User: Which surface of the bacterial TusA family sulfurtransferase does this antibody Fv cover?

Target: MKHDYEIDTFGLSCPVPIMKVAEEFKNIPEGSVLKVVASDEGIVEDLKSYCKKTNHEFLSYEISLPEYIVYVKK

Starting design: VH: QVQLVQSGAEVKKPGASVKVSCKASGYTFTRSPINWMRQAPGQGLEWMGWIIPKNGGTTYADKFQGRVTFTLDTSISTAYMELSRLRSDDTAVYYCARPRSDGSTVALGKWGQGTLVTVSS VL: DVVMTQSPLSLPVTLGQPASISCRSSQSLLVSQGFSFLHWYLQKPGQSPQLLIYLGRLQAWGVPDRFSGSGSGTDFTLKISRVEAEDVGVYYCMQSLQLPFTFGQGTKLEIK

This is the structural model for those sequences.
Amino acid sequence: MKHDYEIDTFGLSCPVPIMKVAEEFKNIPEGSVLKVVASDEGIVEDLKSYCKKTNHEFLSYEISLPEYIVYVKK
Amino acid sequence: QVQLVQSGAEVKKPGASVKVSCKASGYTFTRSPINWMRQAPGQGLEWMGWIIPKNGGTTYADKFQGRVTFTLDTSISTAYMELSRLRSDDTAVYYCARPRSDGSTVALGKWGQGTLVTVSS
Amino acid sequence: DVVMTQSPLSLPVTLGQPASISCRSSQSLLVSQGFSFLHWYLQKPGQSPQLLIYLGRLQAWGVPDRFSGSGSGTDFTLKISRVEAEDVGVYYCMQSLQLPFTFGQGTKLEIK
Repeated sequence: MKHDYEIDTFGLSCPVPIMKVAEEFKNIPEGSVLKVVASDEGIVEDLKSYCKKTNHEFLSYEISLPEYIVYVKK
Repeated sequence: QVQLVQSGAEVKKPGASVKVSCKASGYTFTRSPINWMRQAPGQGLEWMGWIIPKNGGTTYADKFQGRVTFTLDTSISTAYMELSRLRSDDTAVYYCARPRSDGSTVALGKWGQGTLVTVSS
Repeated sequence: DVVMTQSPLSLPVTLGQPASISCRSSQSLLVSQGFSFLHWYLQKPGQSPQLLIYLGRLQAWGVPDRFSGSGSGTDFTLKISRVEAEDVGVYYCMQSLQLPFTFGQGTKLEIK
């Protein structure tokens, strides 16, 4: 999926990946697509819940073990 | 799907020991700690400690230190809790649980069904 | 140890009305970015506890939208916008900032 920014949270466990997403969203423009690379199995549900709570957009995800890749829009 | 299935109810006399099992399935057993809690009848939840399957490291809440032992059999993805020198106030439902994800400081997302241990003379 | 204090301990509610449960910790549970190491569980009659809300505000999988968590630092609230019969049980908050993990005393929600 096309994206504007990417963060790598591989090897990190909850809540660190979602905290990094929240921090990155402060530093990127509204409407940006962020690619999140993670190894934490909970990241997909975490980001769905986070986007719902914060009115951001959960776009899609891919699972290619050991990686979870999630696309979210600010 | 992740499951934690515990051993059946036990009735014990004071001074005895009990060993409760917790069989995990649906995930890589070594990726998450197994937490143990108990709940006395009509009472709240109490954390007893945890065991980390990756290295066998344990932490026990101070109240149980010296009476409780957590062990593992990784070949069958099973954790055990043994409580010794039982007293009547050890009567409770005992639960195993794992975090919802790999982090050890996250919410306990999956719980076993509970094991009633009754201690009576 | 972090002391968790819930109020009320007993909560009779009329079906379809809102409900609110408070949890206070003896020290800050704030992590970063508005997340706190504070989680909410529901224990329905005869069942194991089930996770409702984690990190102060995130809904666990399958939890209805009528459940929400808010608060920060030391003061947290679980809200049910419209109580349904299936919501009966005991609600617990839990902190996971430091060992030992500790629970609130529980709030028993009943339909009156």

Advisor: It covers a mostly helical face. Target C14, P15, I18, M19, A22 and Y50 form a largely nonpolar patch, bordered by acidic D40, E41, E45 and D46 and basic K26, K52 and K53. The light chain (LC) covers most of the patch, while heavy chain (HC) R98 and R100 form salt bridges with the acidic edge. Numbering is sequential along each chain. All structures and binding effects here come from computation rather than measurement.

User: What does V to T at HC position 106 do?

Advisor: Computed binding goes down. HC V106, in CDR-H3, rests against target C14, and threonine replaces one of its methyl groups with a hydroxyl. The variant has no reliable pose, so the cause is unclear. The starting design remains the current lead.

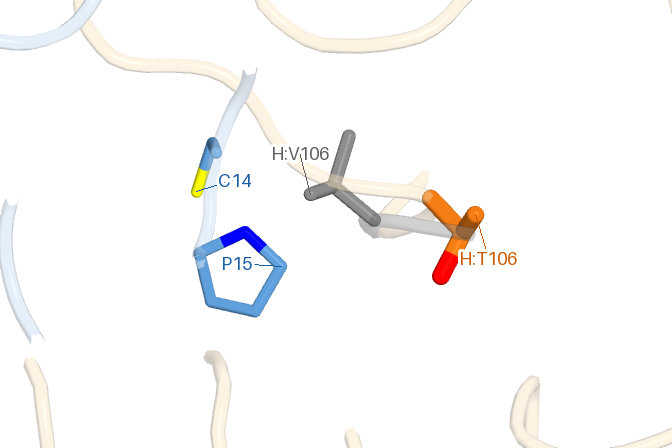
V to T at HC position 106, overlaid on the earlier pose, with the old side chain gray, the new one orange and target C14 and P15 blue. Only one of the repeated predictions is pictured each time, with dashes for its possible hydrogen bonds; the text counts only contacts that most of the models share.

User: And R to F at LC position 57?

Advisor: It ranks far better and becomes the current lead. In CDR-L2, arginine lies against target K53, whereas phenylalanine contacts both K53 and Y50. The ring probably suits the tyrosine and the lysine's hydrocarbon stem, while removing a positive charge beside another. Elsewhere, LC F35 gains contact with target A22, and LC G69 loses its backbone hydrogen bond to target K53.

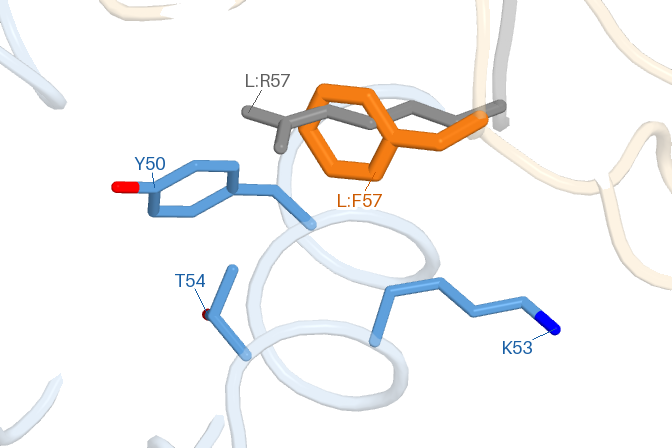
R to F at LC position 57, with target Y50, K53 and T54.

User: How does V to T at HC position 106 fare on this lead?

Advisor: It ranks about the same and is not kept. Valine here touches target C14 and P15, while threonine retains only C14. LC Y54 gains packing against target D46, which may offset the loss.

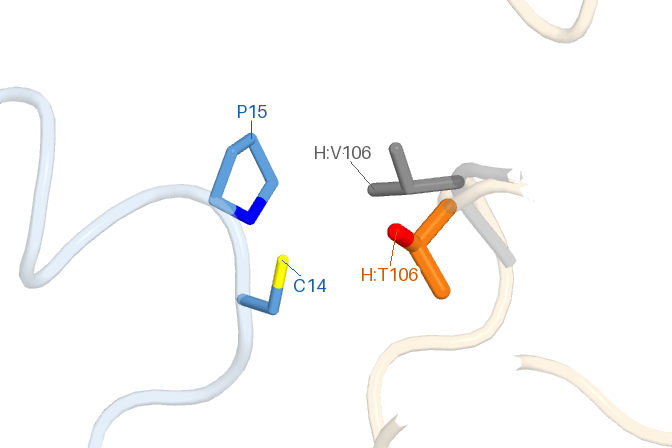
V to T at HC position 106, beside target C14 and P15.

User: What about L to V at LC position 58?

Advisor: It comes out far behind in the prediction. LC L58 sits against target S49 and Y50. Valine is shorter and may not reach them, but the variant cannot be placed with confidence.

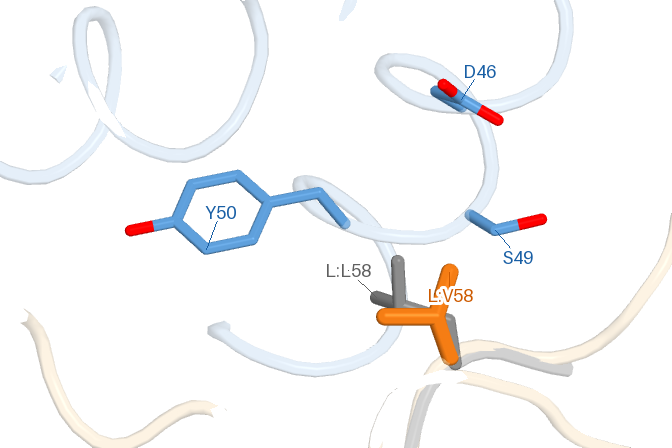
L to V at LC position 58, with target D46, S49 and Y50.

User: And L to Y at LC position 58?

Advisor: Computed binding drops sharply, with no dependable pose. Tyrosine's larger, rigid ring may not fit where leucine meets target S49 and Y50.

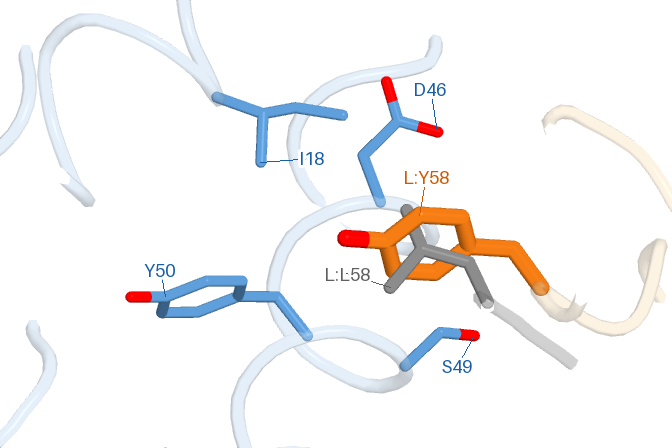
L to Y at LC position 58, with target I18, D46, S49 and Y50.

User: And L to G at LC position 58?

Advisor: This ranks far worse, and the pose is again uncertain. Glycine leaves no side chain to cover target S49 and Y50. With smaller and larger residues both falling behind, the site appears to favor leucine's particular shape, which the current lead retains.

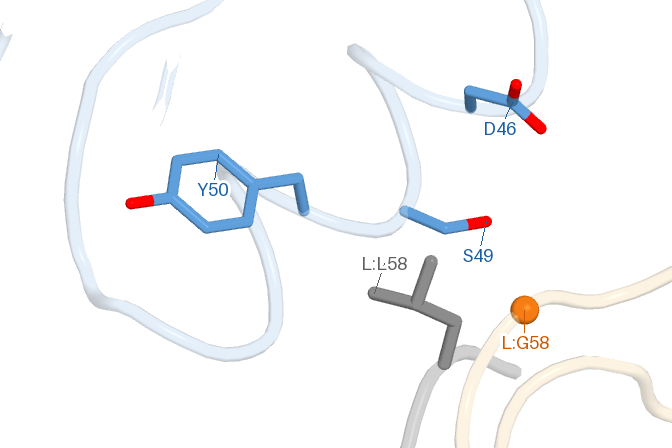
L to G at LC position 58, near target D46, S49 and Y50.

User: What happens with S to I at HC position 104, S to T at LC position 32 and L to N at LC position 58?

Advisor: The trial ranks far worse and yields no trustworthy pose. In the current lead, HC S104 touches target C14 and hydrogen bonds to its backbone, which isoleucine's side chain cannot do. LC S32 contacts target M19. Making LC position 58 polar is a plausible cause, given its sensitivity, but no mutation is isolated.

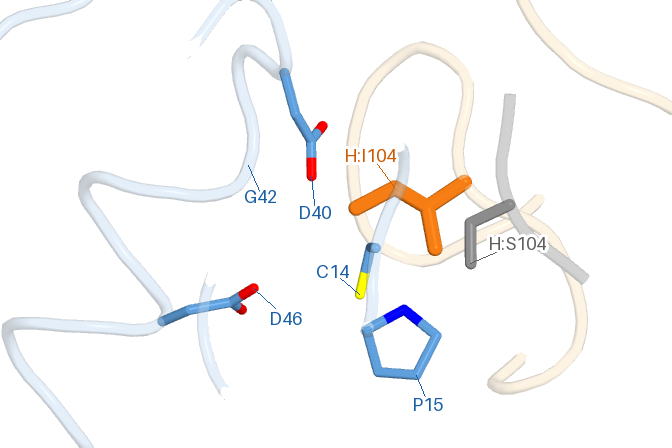
S to I at HC position 104, overlaid on the earlier pose near target C14, P15 and D40.

User: How about S to K at HC position 101, G to D at HC position 103 and Q to H at LC position 59?

Advisor: Computed binding falls, so the current lead stays. The original HC residues only graze the target. HC K101 now contacts target C14 and G42 and forms salt bridges with D40 and D46, while HC D103 meets target C14. LC H59 keeps the backbone hydrogen bond to target S49 and adds contact with K53. HC S104 gains a backbone-to-backbone bond with target C14, and HC T105 replaces HC V106 against target P15. These mostly added contacts do not explain the decline, though burying charges can cost more than pairing them returns.

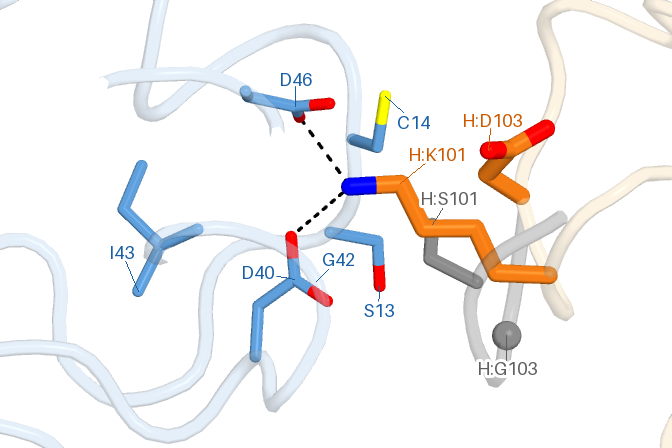
S to K at HC position 101 and G to D at HC position 103, with target C14, D40, G42 and D46.

User: What does F to L at LC position 37 do?

Advisor: Computed binding goes up, making this the current lead. Phenylalanine rests on target P15, which the smaller leucine only brushes. HC V106 also loses its contact with that proline, and HC D102 comes near the similarly charged target D40. The contacts do not account for the gain.

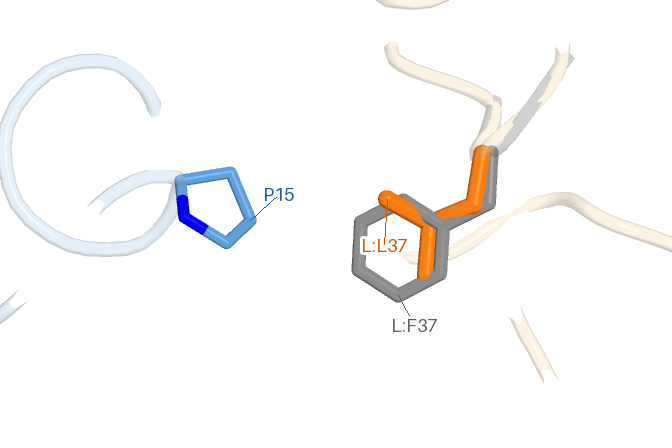
F to L at LC position 37, beside target P15.

User: And R to K at HC position 100, S to A at LC position 32 and L to F at LC position 55?

Advisor: Together they rank worse and are dropped. HC K100 pairs with target E45 and D46, where arginine in the current lead pairs only with D46. LC A32 keeps the contact with target M19, and LC F55 extends from target P15 to C14 and I18. LC Y54 gains packing against target D46, but LC Q33 loses target A22. The larger ring may shift its neighbors, though its effect cannot be separated.

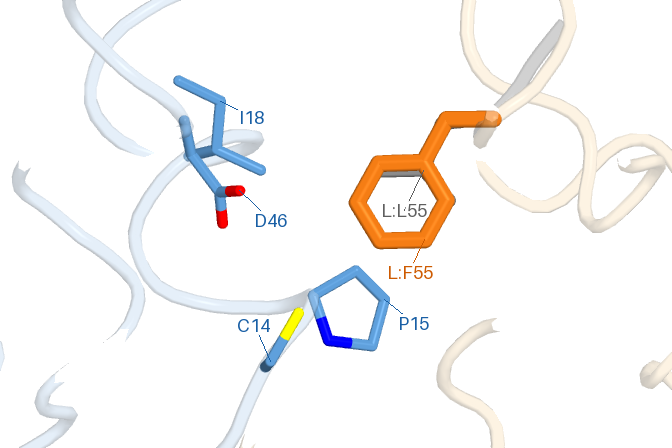
L to F at LC position 55, with target C14, P15 and I18.

User: What does V to T at HC position 106 give with LC L37 present?

Advisor: It comes out behind in the prediction, so valine stays. Both side chains touch target C14, and HC D102 is no longer close to target D40. Neither observation explains the setback.

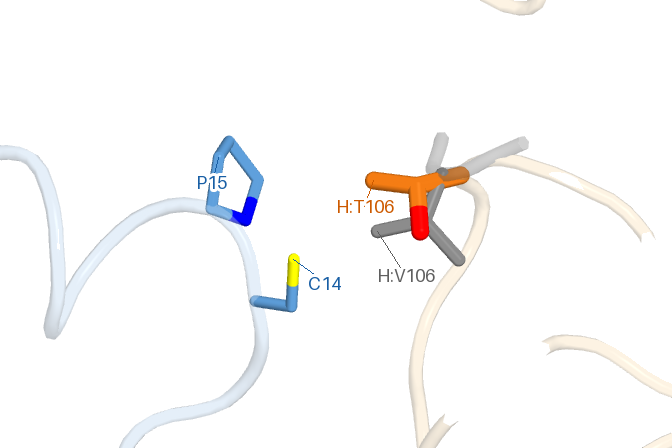
V to T at HC position 106, with target C14 and P15.

User: What about D to G at HC position 102, F to L at LC position 35 and F to R at LC position 57?

Advisor: Computed binding goes down steeply. HC G102 removes a negative charge near target D40, but LC L35 loses target A22, and LC R57 gives up packing on target Y50 and K53, only skimming K53 and T54. LC L58 picks up target K53, while LC Q33 loses target A22, E23 and its hydrogen bond to K26. Removing both rings probably loosens the cover over the helices. The current lead is unchanged.

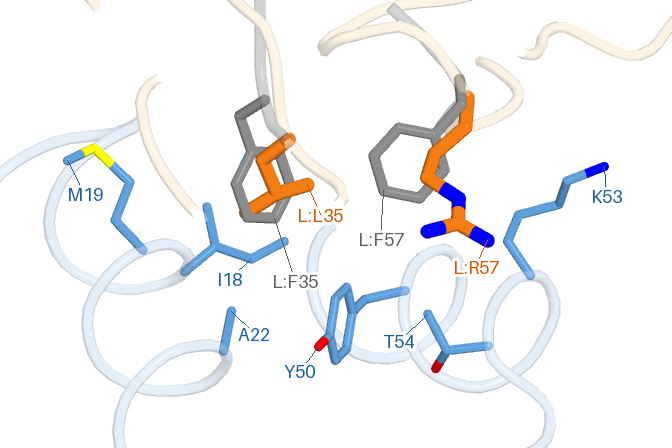
F to L at LC position 35 and F to R at LC position 57, with target M19, A22, Y50 and K53.

User: And P to L at HC position 33, D to G at HC position 102 and V to T at HC position 106?

Advisor: This trial comes out ahead in the prediction, and all three mutations enter the current lead. HC position 33 has no stable target contact before or after. HC G102 lightly touches target S13 and D40, and HC T106 makes only glancing contact with target C14 and P15. Relieving the aspartate's repulsion with target D40 is a plausible explanation, since threonine alone gives no gain on earlier leads, but the credit belongs to the combination.

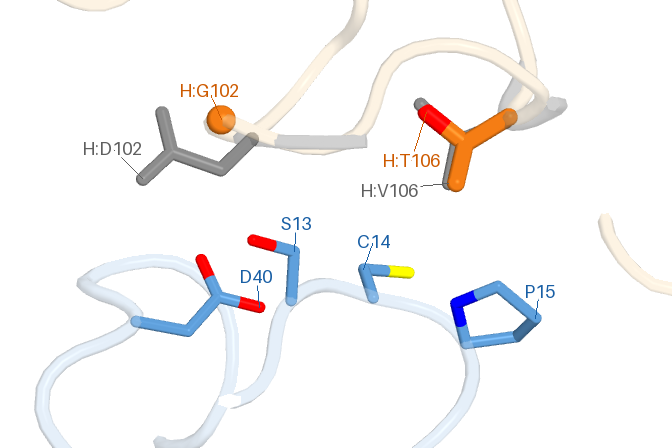
D to G at HC position 102 and V to T at HC position 106, with target S13, C14, P15 and D40.

User: How do R to P at HC position 31, F to Y at LC position 35 and L to F at LC position 55 fare?

Advisor: They rank far worse and are not kept. In the current lead, HC R31 grazes target S39, LC F35 nestles among target I18, M19, A22 and Y50, and LC L55 meets target P15. An extra hydroxyl and more bulk may disturb that patch, or proline may distort CDR-H1. Without a reliable pose, the cause stays open.

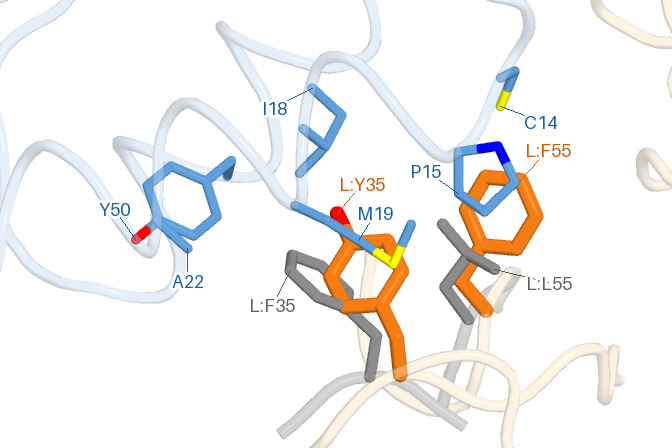
F to Y at LC position 35 and L to F at LC position 55, with target P15, I18, M19 and Y50.

User: What about S to W at HC position 101, L to Y at LC position 58 and W to K at LC position 61?

Advisor: The variant falls far behind in the prediction and has no convincing placement. It adds bulk where HC S101 brushes target C14, D40 and G42, and removes the LC W61 ring from target E45. Tyrosine at LC position 58 already ranks far worse alone, so it may suffice to explain this.

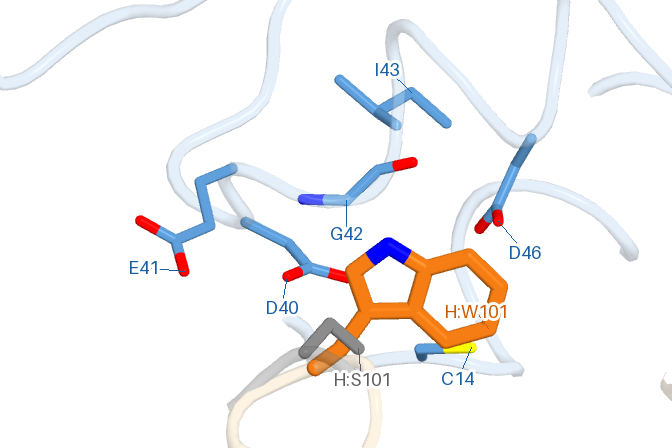
S to W at HC position 101, overlaid on the earlier pose near target C14, D40 and G42.

User: And S to R at HC position 101 alone?

Advisor: It ranks far worse, so serine stays. Arginine lies against target E41 and G42 without forming a salt bridge, and HC R98 loses its bridge to target E41. Every larger residue tried here belongs to a lower-ranking variant, suggesting limited room, although only arginine is tested alone.

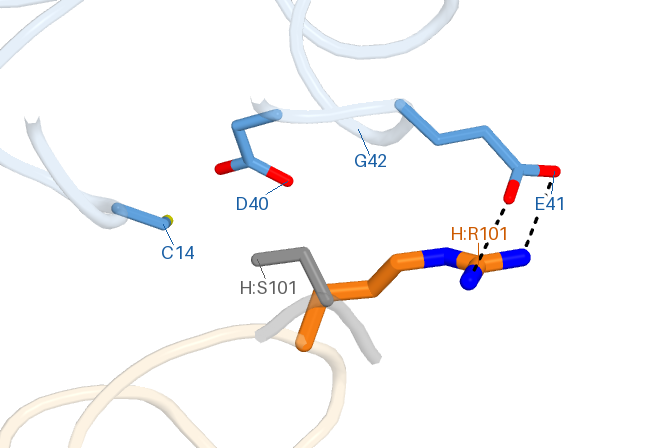
S to R at HC position 101, with target D40, E41 and G42.

User: What comes of T to L at HC position 106, F to L at LC position 35 and F to Y at LC position 57?

Advisor: Computed binding falls a long way, and the current lead holds. HC L106 makes fuller contact with target P15, but LC L35 loses target A22 and Y50, and LC Y57 trades target Y50 for T54 while keeping K53. Losing contact with target Y50 from both positions may be the main cost.

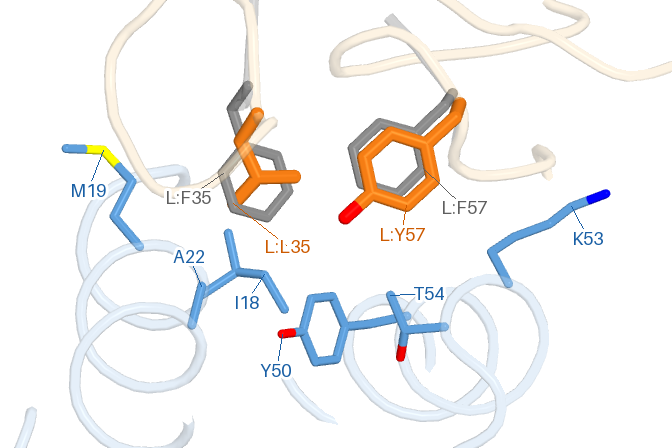
F to L at LC position 35 and F to Y at LC position 57, with target A22, Y50, K53 and T54.

User: And G to N at HC position 103, S to K at LC position 32 and Q to E at LC position 33?

Advisor: The prediction is about level, and the mutations are not kept. HC N103 loses glycine's faint touch on target S13, while LC K32 still contacts target M19. LC E33 keeps target A22 and E23 and gains a salt bridge with K26, but repulsion from E23 may cancel that benefit.

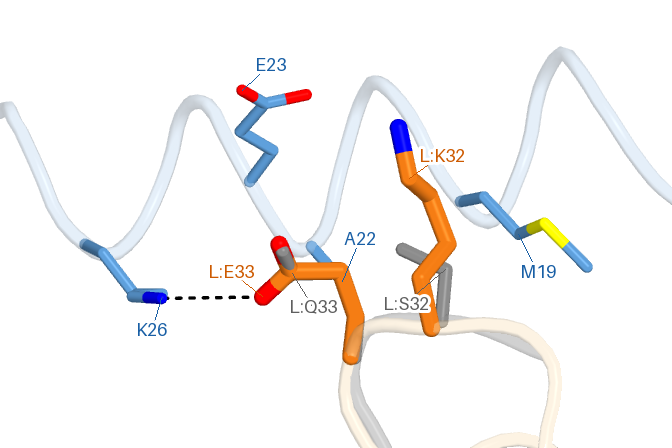
Q to E at LC position 33 and S to K at LC position 32, with target M19, E23 and K26.

User: Which design is best overall?

Advisor: The current lead, which ranks far better than the start, with moderate confidence in its predicted interface. It carries P to L at HC position 33, D to G at HC position 102, V to T at HC position 106, F to L at LC position 37 and R to F at LC position 57.

Final design: VH: QVQLVQSGAEVKKPGASVKVSCKASGYTFTRSLINWMRQAPGQGLEWMGWIIPKNGGTTYADKFQGRVTFTLDTSISTAYMELSRLRSDDTAVYYCARPRSGGSTTALGKWGQGTLVTVSS VL: DVVMTQSPLSLPVTLGQPASISCRSSQSLLVSQGFSLLHWYLQKPGQSPQLLIYLGFLQAWGVPDRFSGSGSGTDFTLKISRVEAEDVGVYYCMQSLQLPFTFGQGTKLEIK

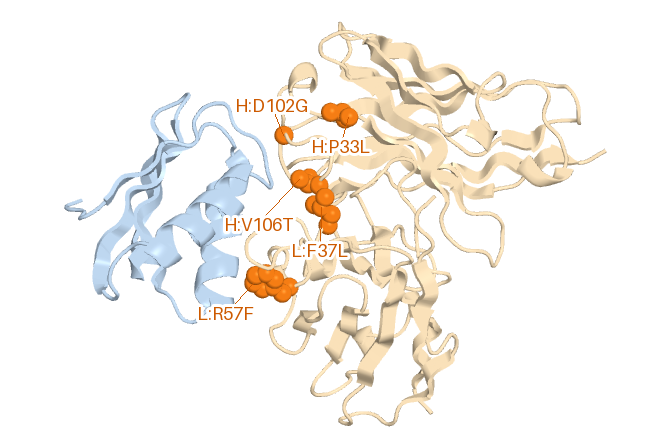
The final complex, with the target pale blue, the binder pale orange and side chains that differ from the start as orange spheres.

User: What does this target want from a binder?

Advisor: The predictions favor closely fitted nonpolar side chains around target Y50: phenylalanine at LC position 57, leucine at LC position 58 and, judging only from combined mutations, phenylalanine at LC position 35. LC L55 covers target P15, beside which leucine is preferred to phenylalanine at LC position 37.

Around that core, the best design keeps HC R98 and R100 paired with target E41, E45 and D46, LC Y54 hydrogen bonded to target D46, LC W61 against target E45 and LC D65 paired with target K52. Near target D40, small uncharged residues appear preferable at HC positions 101 and 102. The predictions argue against resizing LC L58, putting arginine back beside target K53, or adding charges that disrupt existing salt bridges.